# Tuning a nanobody against an HNH domain protein

The target was an HNH domain-containing protein from Bacillaceae, possibly a single domain of a larger protein.

Target sequence: MPNWKEREDLKQYEREVISIPASGTLDLIFKYSIHAHPDKKGYEYKNSLYYTFRGKGGIMERLYFVEEIFKLNPYDINMINNTIKDAKKKERVIHYIEERKNTYGFNEQNTPYKFYTLKPFLELKNKPKHPKQANHCYFTINELLSGKTELNTSNENTNVSYLEGSVQKVLVNKYERNPKARQECLTHYGYNCVICNFNFEKAYGELAKGIIHVHHIKPLHEIASTYEVDPIKDLRPVCPNCHSVIHSRRPAYEIEELREILKQLK

Starting nanobody (VHH) sequence: QWQLVESGGGLVQAGGSLRLSCTASGFTLGNRGVGWYRQTAGNEREWVAFISYDGSTDYADSVKGRFTISRDNAKNTVYLQMNSLKPEDTAVYYCATFDEFEGGHVSWGQGTPVTVSS

A model of the two together, with the target as the first chain:
């Protein structure tokens, strides 16, 4: 595993995975990909690369990463409208708030809440669990995939092939989520998908300005522990559709491989 | 002010029993999980027992069958019944509560010492 903690783009993270109890809100998290808690002392999370939530039985089913964090009062619609610029994120947050008010509610009504818009990253098919007696706590990806999430830990690996594939996916997403490298890549290559040439701003206008993924093209086995991503050589802009297809296979498709496939389909 | 107060600790012979109480004031325990933890000098706090907001319970292996946690929401109190006590149960016992739905806002009591003589 590379020493990701020493990388400038990842120094903001203190932990790999935060695991959060969500006994009454898990269905809302699954439905809206949103989590919220009071913005007050006692609810402080260590800055974590990935998020997972524990439902009934302490079971963790998915990893998420955070798209954006908003400080909002769920009872102040004007604040919500002024704070969230993206129309689709705003609609998700408003619907989450409306449904939560009619179910579990917001217990700290005079305190702002931190709202996390989330993006699903990985399904945890082994469904690891952690006992209910723990508040939010922290795991490595390795601990989650090996099922070593109960109070008595073990060093045993139970699915080396699956674990290796999941580590590669985490490392690829880490490089693709680097904000400085992303911006340098997009400044150099522009906002057209290098596979299908799709451009969000051209298709949807100004409201879609800046929407695109960056894809890390250097194979993971060529990445040393001291590797620094080169935004020009190692990253390419890719639309969400092509990005999903790239990662639909292990090993991931090459960009040129998909370009050729698309040419043959026309 | 949010406060948790533990009581019921003391000196007891091995094989004896004690009942610990954890009472909240300034807030209600109704939607919160409550755990009992114990700590010996120079060591980290060790989880002992937990009762969820819905009344379900769980126990550390070292105390299963000997300790029983229960709650009385009308009295805003959680109990730990400790039977068949062993010298290794000697510790300061703390209760703590947290938000089971959003993970956070831990409140701790001041602790109540329990000594089990051999």
């Amino acid at each position: 595993m590379p020493n990701w903690k020493e990388r400038e783009d990842l120094k903001q993270y203190e932990r790999e995975v935060i695991s959060i109890p969500a006994s009454g809100t898990l269905d809302l998290i699954f439905k809206y990909s949103i989590h919220a808690h009071p913005d007050k002392k006692g609810y402080e999370y260590k800055n974590s690369l990935y998020y997972t939530f524990r439902g009934k039985g302490g079971i963790m089913e998915r990893l998420y990463f955070v798209e954006e964090i908003f400080k909002l009062n769920p009872y102040d619609i004007n604040m919500i409208n002024n704070t969230i610029k993206d129309a689709k994120k705003k609609e998700r947050v408003i619907h989450y708030i409306e449904e939560r008010k009619n179910t579990y509610g917001f217990n700290e009504q005079n305190t702002p809440y931190k709202f996390y818009t989330l993006k699903p990253f990985l399904e945890l098919k082994n469904k690891p669990k952690h006992p209910k007696q723990a508040n939010h706590c922290y795991f490595t990806i390795n601990e989650l995939l090996s099922g070593k999430t109960e109070l008595n830990t073990s060093n045993e690996n139970t699915n080396v092939s699956y674990l290796e594939g999941s580590v590669q996916k985490v490392l690829v997403n880490k490089y693709e989520r680097n904000p400085k490298a992303r911006q340098e890549c997009l400044t150099h290559y522009g906002y057209n998908c290098v596979i299908c040439n799709f451009n969000f701003e051209k298709a949807y206008g100004e409201l879609a300005k800046g929407i695109i993924h960056v894809h890390h093209i250097k194979p993971l086995h060529e990445i040393a522990s001291t590797y620094e991503v080169d935004p020009i050589k190692d990253l390419r802009p890719v639309c969400p559709n092509c990005h999903s297809v790239i990662h639909s296979r292990r090993p991931a498709y090459e960009i040129e491989e998909l370009r050729e496939i698309l040419k043959q389909l026309k | 002010q949010w406060q948790l107060v533990e009581s019921g600790g003391g000196l007891v012979q091995a094989g004896g029993s004690l009942r610990l109480s954890c009472t909240a004031s300034g807030f209600t325990l109704g939607n919160r999980g409550v755990g009992w933890y114990r700590q010996t000098a120079g060591n980290e706090r060790e989880w002992v027992a937990f009762i969820s907001y819905d009344g379900s319970t769980d126990y550390a292996d070292s105390v299963k069958g000997r300790f029983t946690i229960s709650r009385d929401n009308a009295k805003n109190t959680v109990y730990l019944q400790m039977n068949s006590l062993k010298p290794e149960d000697t510790a300061v016992y703390y209760c703590a509560t947290f938000d089971e739905f959003e993970g956070g806002h831990v409140s701790w009591g001041q602790g109540t010492p329990v000594t089990v003589s051999s």

Residues are numbered sequentially along each chain, not by an antibody scheme, and all substitutions were in the binder.

The site consisted largely of target loops around Ser23, Tyr43 and Asn135, bordered by strands and a helix bearing Arg100 and Tyr104. The starting nanobody met it mainly through residues 98 to 106 of its third binding loop, CDR3. All structures and binding outcomes here were computed rather than measured.

## 1. Gly104Thr

The Gly104Thr substitution in CDR3 seemed to hurt predicted binding. Glycine's backbone had hydrogen-bonded to target Asn135, whereas the threonine design could not be placed reliably. A branched side chain may have crowded the loop.

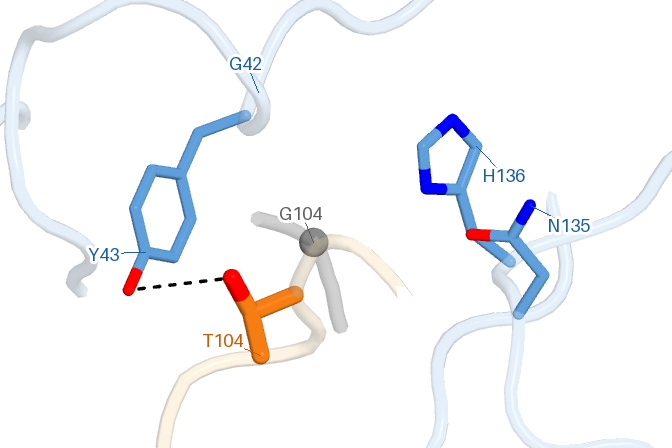
Gly104Thr, with the old residue gray, the new one orange, and target Gly42, Tyr43, Asn135 and His136 blue. The close-ups each come from a single predicted structure, whose polar contacts are dashed; a bond that most other predictions lack is treated as absent in the text.

## 2. Asp99Ile

With Asp99Ile in CDR3, recognition of the target was predicted to deteriorate sharply. Aspartate had rested against target Tyr43 and hydrogen-bonded to it. Isoleucine's nonpolar branch may have suited this spot poorly, but no dependable complex emerged to confirm that.

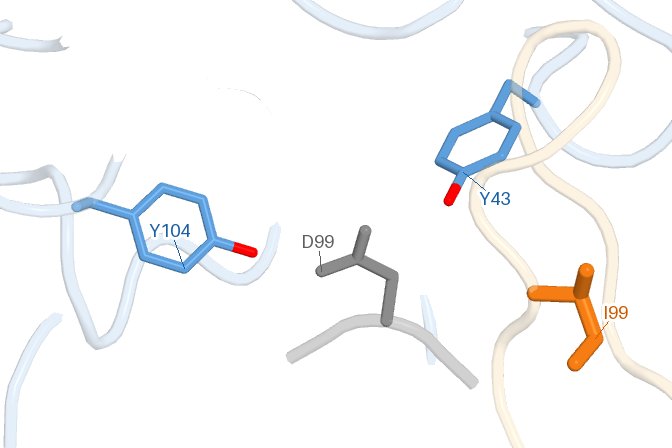
Asp99Ile laid onto the earlier design's pose, beside target Tyr43 and Tyr104.

## 3. Gly104Val

Gly104Val probably impaired binding, and severely, according to the prediction. Valine, like threonine, left the binding arrangement uncertain, including the backbone bond to target Asn135. Both residues branch next to the backbone, restricting conformations that glycine adopts easily.

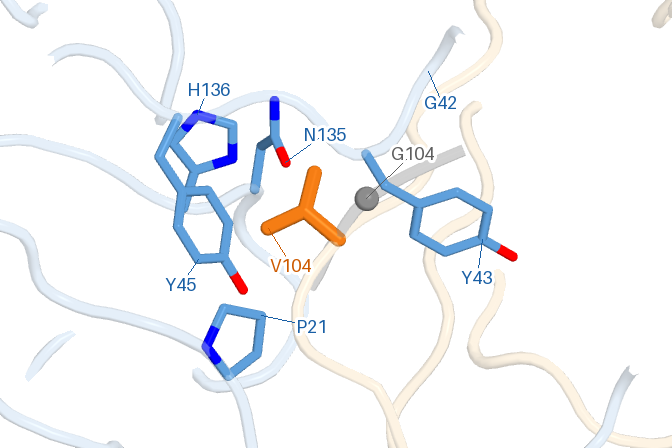
Gly104Val among target Gly42, Tyr43, Tyr45 and Asn135.

## 4. Tyr53Glu and Phe101Leu

In a word, the forecast for Tyr53Glu with Phe101Leu was worse, and by a wide margin. In CDR2, Tyr53 had only grazed target Ser23. In CDR3, Phe101 had lain against target Ser23, Gly24 and Tyr104, its backbone bonded to Thr25. With both rings gone, no convincing pose appeared, and neither substitution could be blamed alone.

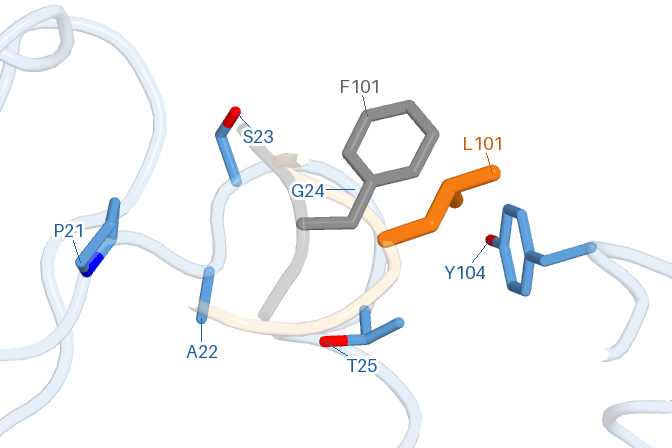
Phe101Leu near target Ser23, Gly24, Thr25 and Tyr104.

## 5. Phe98Pro

Phe98Pro in CDR3 appeared to weaken modelled binding. Phenylalanine had covered target Pro21, Gln133, Ala134 and Asn135, while the proline design's placement was unresolved. Proline constrains the backbone and lacks an amide hydrogen, so it may have distorted the base of the loop.

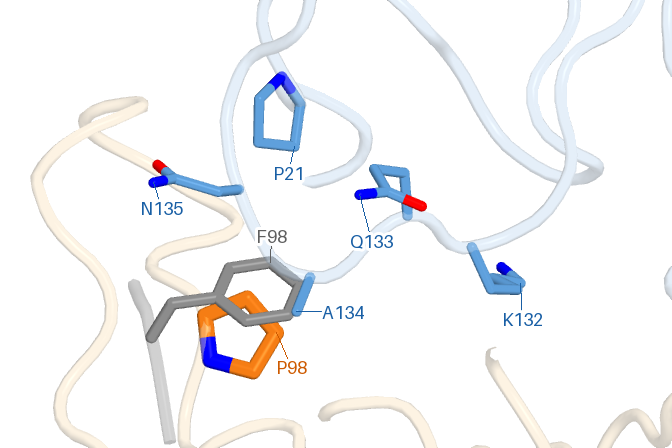
Phe98Pro with target Pro21 and Lys132 through Asn135.

## 6. Val106Ala

With Val106Ala in CDR3, recognition was expected to improve. Valine had leaned on target Asn135, and alanine settled against Ala134 instead. Binder His105 gained a hydrogen bond to the target's Glu44 backbone and contact with its His136.

In exchange, binder Phe98 left target Asn135, and binder Asp99 and Glu102 lost hydrogen bonds to target Tyr43 and Tyr45, respectively. The smaller side chain perhaps let the loop reseat. This design replaced the starting nanobody as the incumbent.

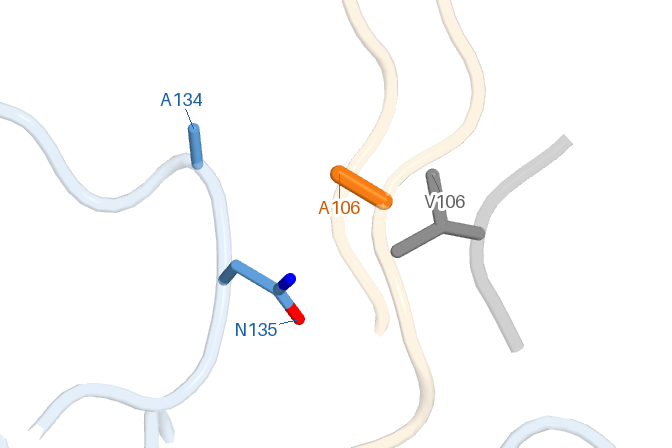
Val106Ala beside target Ala134 and Asn135.

## 7. Asp99Glu

Asp99Glu probably impaired binding, as modelled. The incumbent's aspartate only brushed target Pro21, Tyr43 and Asn107, while the longer glutamate packed against Tyr43 and hydrogen-bonded to it. Binder Glu102 regained its bond to target Tyr45, but binder Ala106 lost target Ala134. Recovering the old bonds may have undone the loop's newer fit.

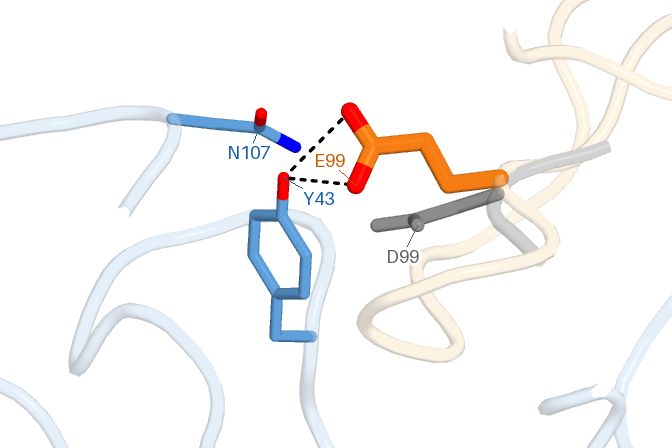
Asp99Glu with target Tyr43 and Asn107.

## 8. Tyr53Ile

The short verdict on Tyr53Ile was much worse predicted binding. In the incumbent, this CDR2 tyrosine lay against target Gly24, but isoleucine yielded no trustworthy pose. Glycine leaves its backbone exposed, and a flat ring plausibly covered it better than a short branch could.

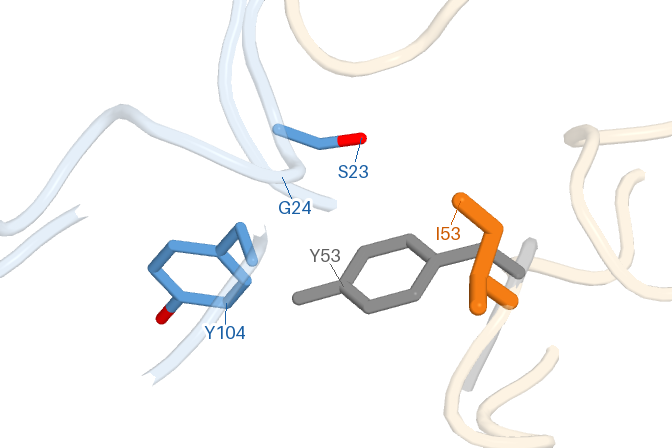
Tyr53Ile near target Ser23, Gly24 and Tyr104.

## 9. Asn31Arg

Asn31Arg in CDR1 seemed to help predicted binding. Asparagine had made no lasting contact, whereas arginine hydrogen-bonded to target Asn107 and the backbone of target Tyr104. Its length and multiple hydrogen-bond donors apparently brought this patch within reach. The new incumbent carried Asn31Arg and Val106Ala.

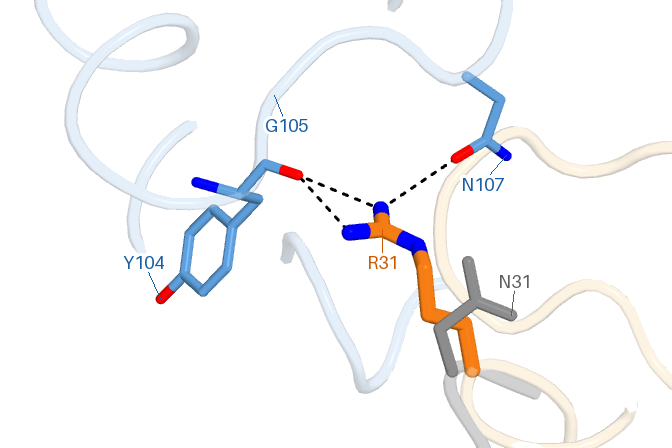
Asn31Arg with target Tyr104, Gly105 and Asn107.

## 10. Arg32Tyr

Once Arg32Tyr was made in CDR1, computed recognition deteriorated greatly. Arginine had no consistent target contact, and tyrosine merely skimmed target Asn107. Elsewhere, the binder's framework Tyr37 lost hydrogen bonds to the target backbone at Lys132 and Ala134, and binder His105 left target Tyr43. Gains by binder Phe50, Phe98 and Asp99 did not compensate, suggesting an unfavorable shift of the whole interface.

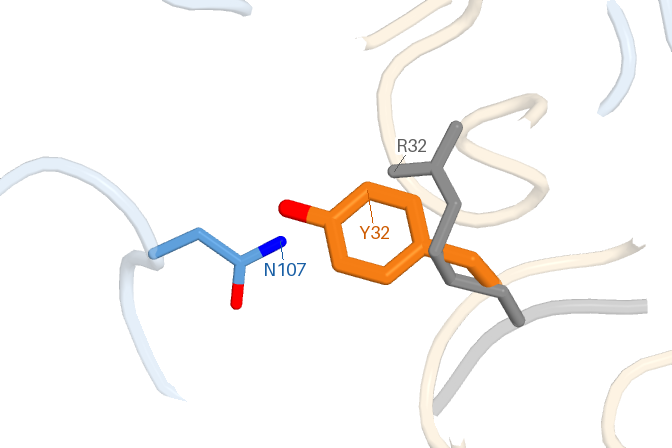
Arg32Tyr beside target Asn107.

## 11. Tyr53Gln

Tyr53Gln probably cost a great deal of binding, judging by the model. Glutamine failed to keep tyrosine's contact with target Gly24, and binder His105 lost its bond to the target's Glu44 backbone. As with isoleucine, the ring seemed to be missed.

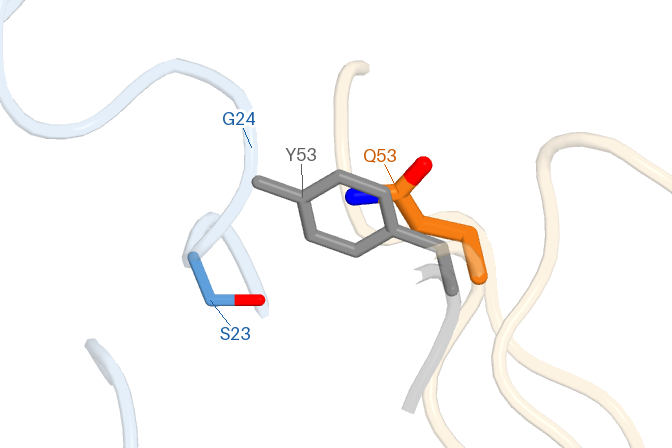
Tyr53Gln near target Ser23 and Gly24.

## 12. Gly104Ser

One word summed up the prediction for Gly104Ser: worse. Glycine had lightly touched target Gly42, Tyr43 and Asn135. Serine pressed against that tyrosine, while binder His105 lost contact with it and binder Ala106 left target Asn135. Even a small side chain apparently displaced its neighbors.

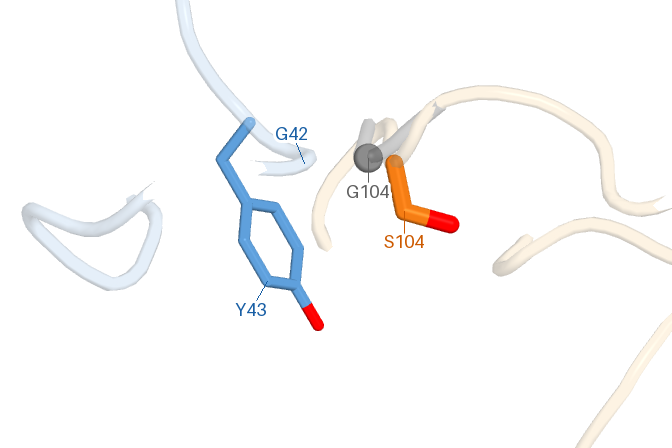
Gly104Ser beside target Gly42 and Tyr43.

## 13. Gly30Arg and Phe98Glu

Together, Gly30Arg and Phe98Glu seemed to help modelled binding. Position 30 in CDR1 had no stable target contact before or after. At position 98, packing moved from target Gln133 and Ala134 to Pro21. Binder Arg31 gained packing against target Asn107 but approached the like-charged target Arg100, and binder Phe101 lost its backbone bond to target Thr25.

These mixed contacts did not clearly explain the gain, and neither substitution was tested alone. Both joined the incumbent.

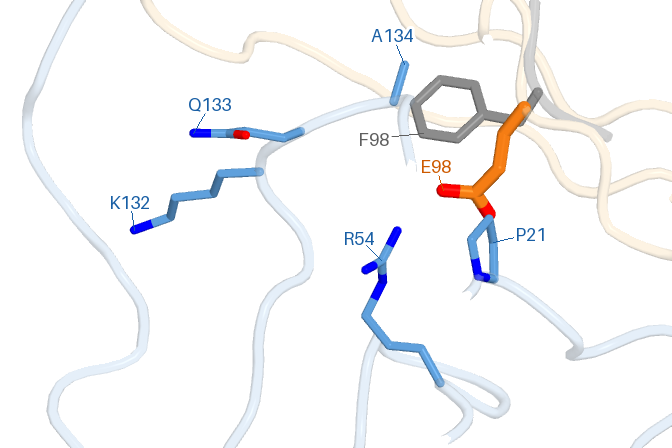
Phe98Glu among target Pro21, Arg54, Lys132, Gln133 and Ala134.

## 14. Arg31Val and Asp99Ile

With Arg31Val and Asp99Ile, recognition was predicted to deteriorate steeply. Arg31 had hydrogen-bonded to target Asn107 and the target backbone at Tyr104 and Gly105, which valine's side chain cannot do. Asp99 had made only glancing contact with target Pro21 and Tyr43. No reliable complex emerged, and because Asp99Ile had already been damaging alone, valine's share remained unknown.

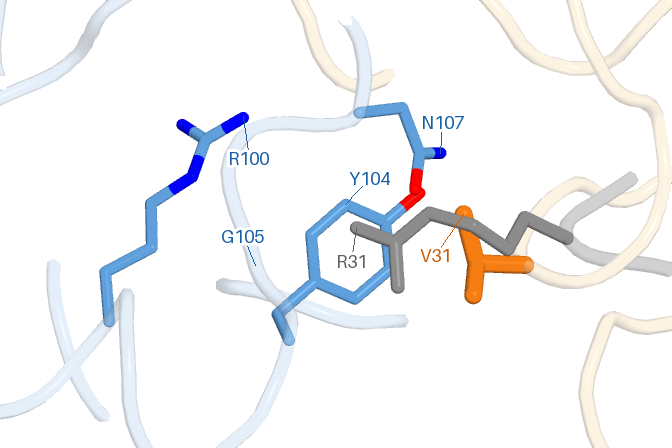
Arg31Val near target Arg100, Tyr104, Gly105 and Asn107.

## What the target wants from a binder

The best was design 13, carrying Gly30Arg, Asn31Arg, Phe98Glu and Val106Ala. Its predicted binding was far better than the starting nanobody's, with moderate confidence in the interface.

Final sequence: QWQLVESGGGLVQAGGSLRLSCTASGFTLRRRGVGWYRQTAGNEREWVAFISYDGSTDYADSVKGRFTISRDNAKNTVYLQMNSLKPEDTAVYYCATEDEFEGGHASWGQGTPVTVSS

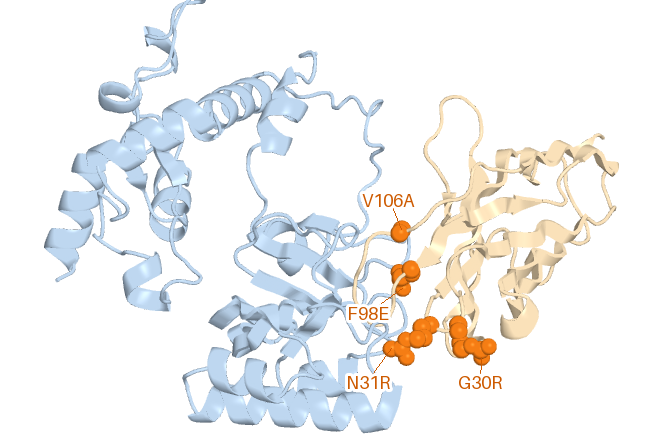
The final complex, with the target pale blue, the binder pale orange and side chains that differ from the start as orange spheres.

CDR3 carried most of the modelled interface. Binder Glu100 hydrogen-bonded to target Ser23 and Gly24, and the binder's Phe101 ring met target Tyr104. The acidic binder Glu102 formed a salt bridge with target Arg100 and hydrogen bonds with target Asn107 and Tyr113, while binder His105 engaged target Gly42, Glu44 and His136.

Around that core, the predictions favored a binder with a long hydrogen-bond donor at 31, tyrosine at 53, glycine at 104 and a small alanine at 106. Arg30 and Glu98 were supported only as a pair. The predictions argued against proline at 98, isoleucine or glutamate in place of Asp99, tyrosine in place of Arg32, and every side chain tried at 104, even one that added a contact.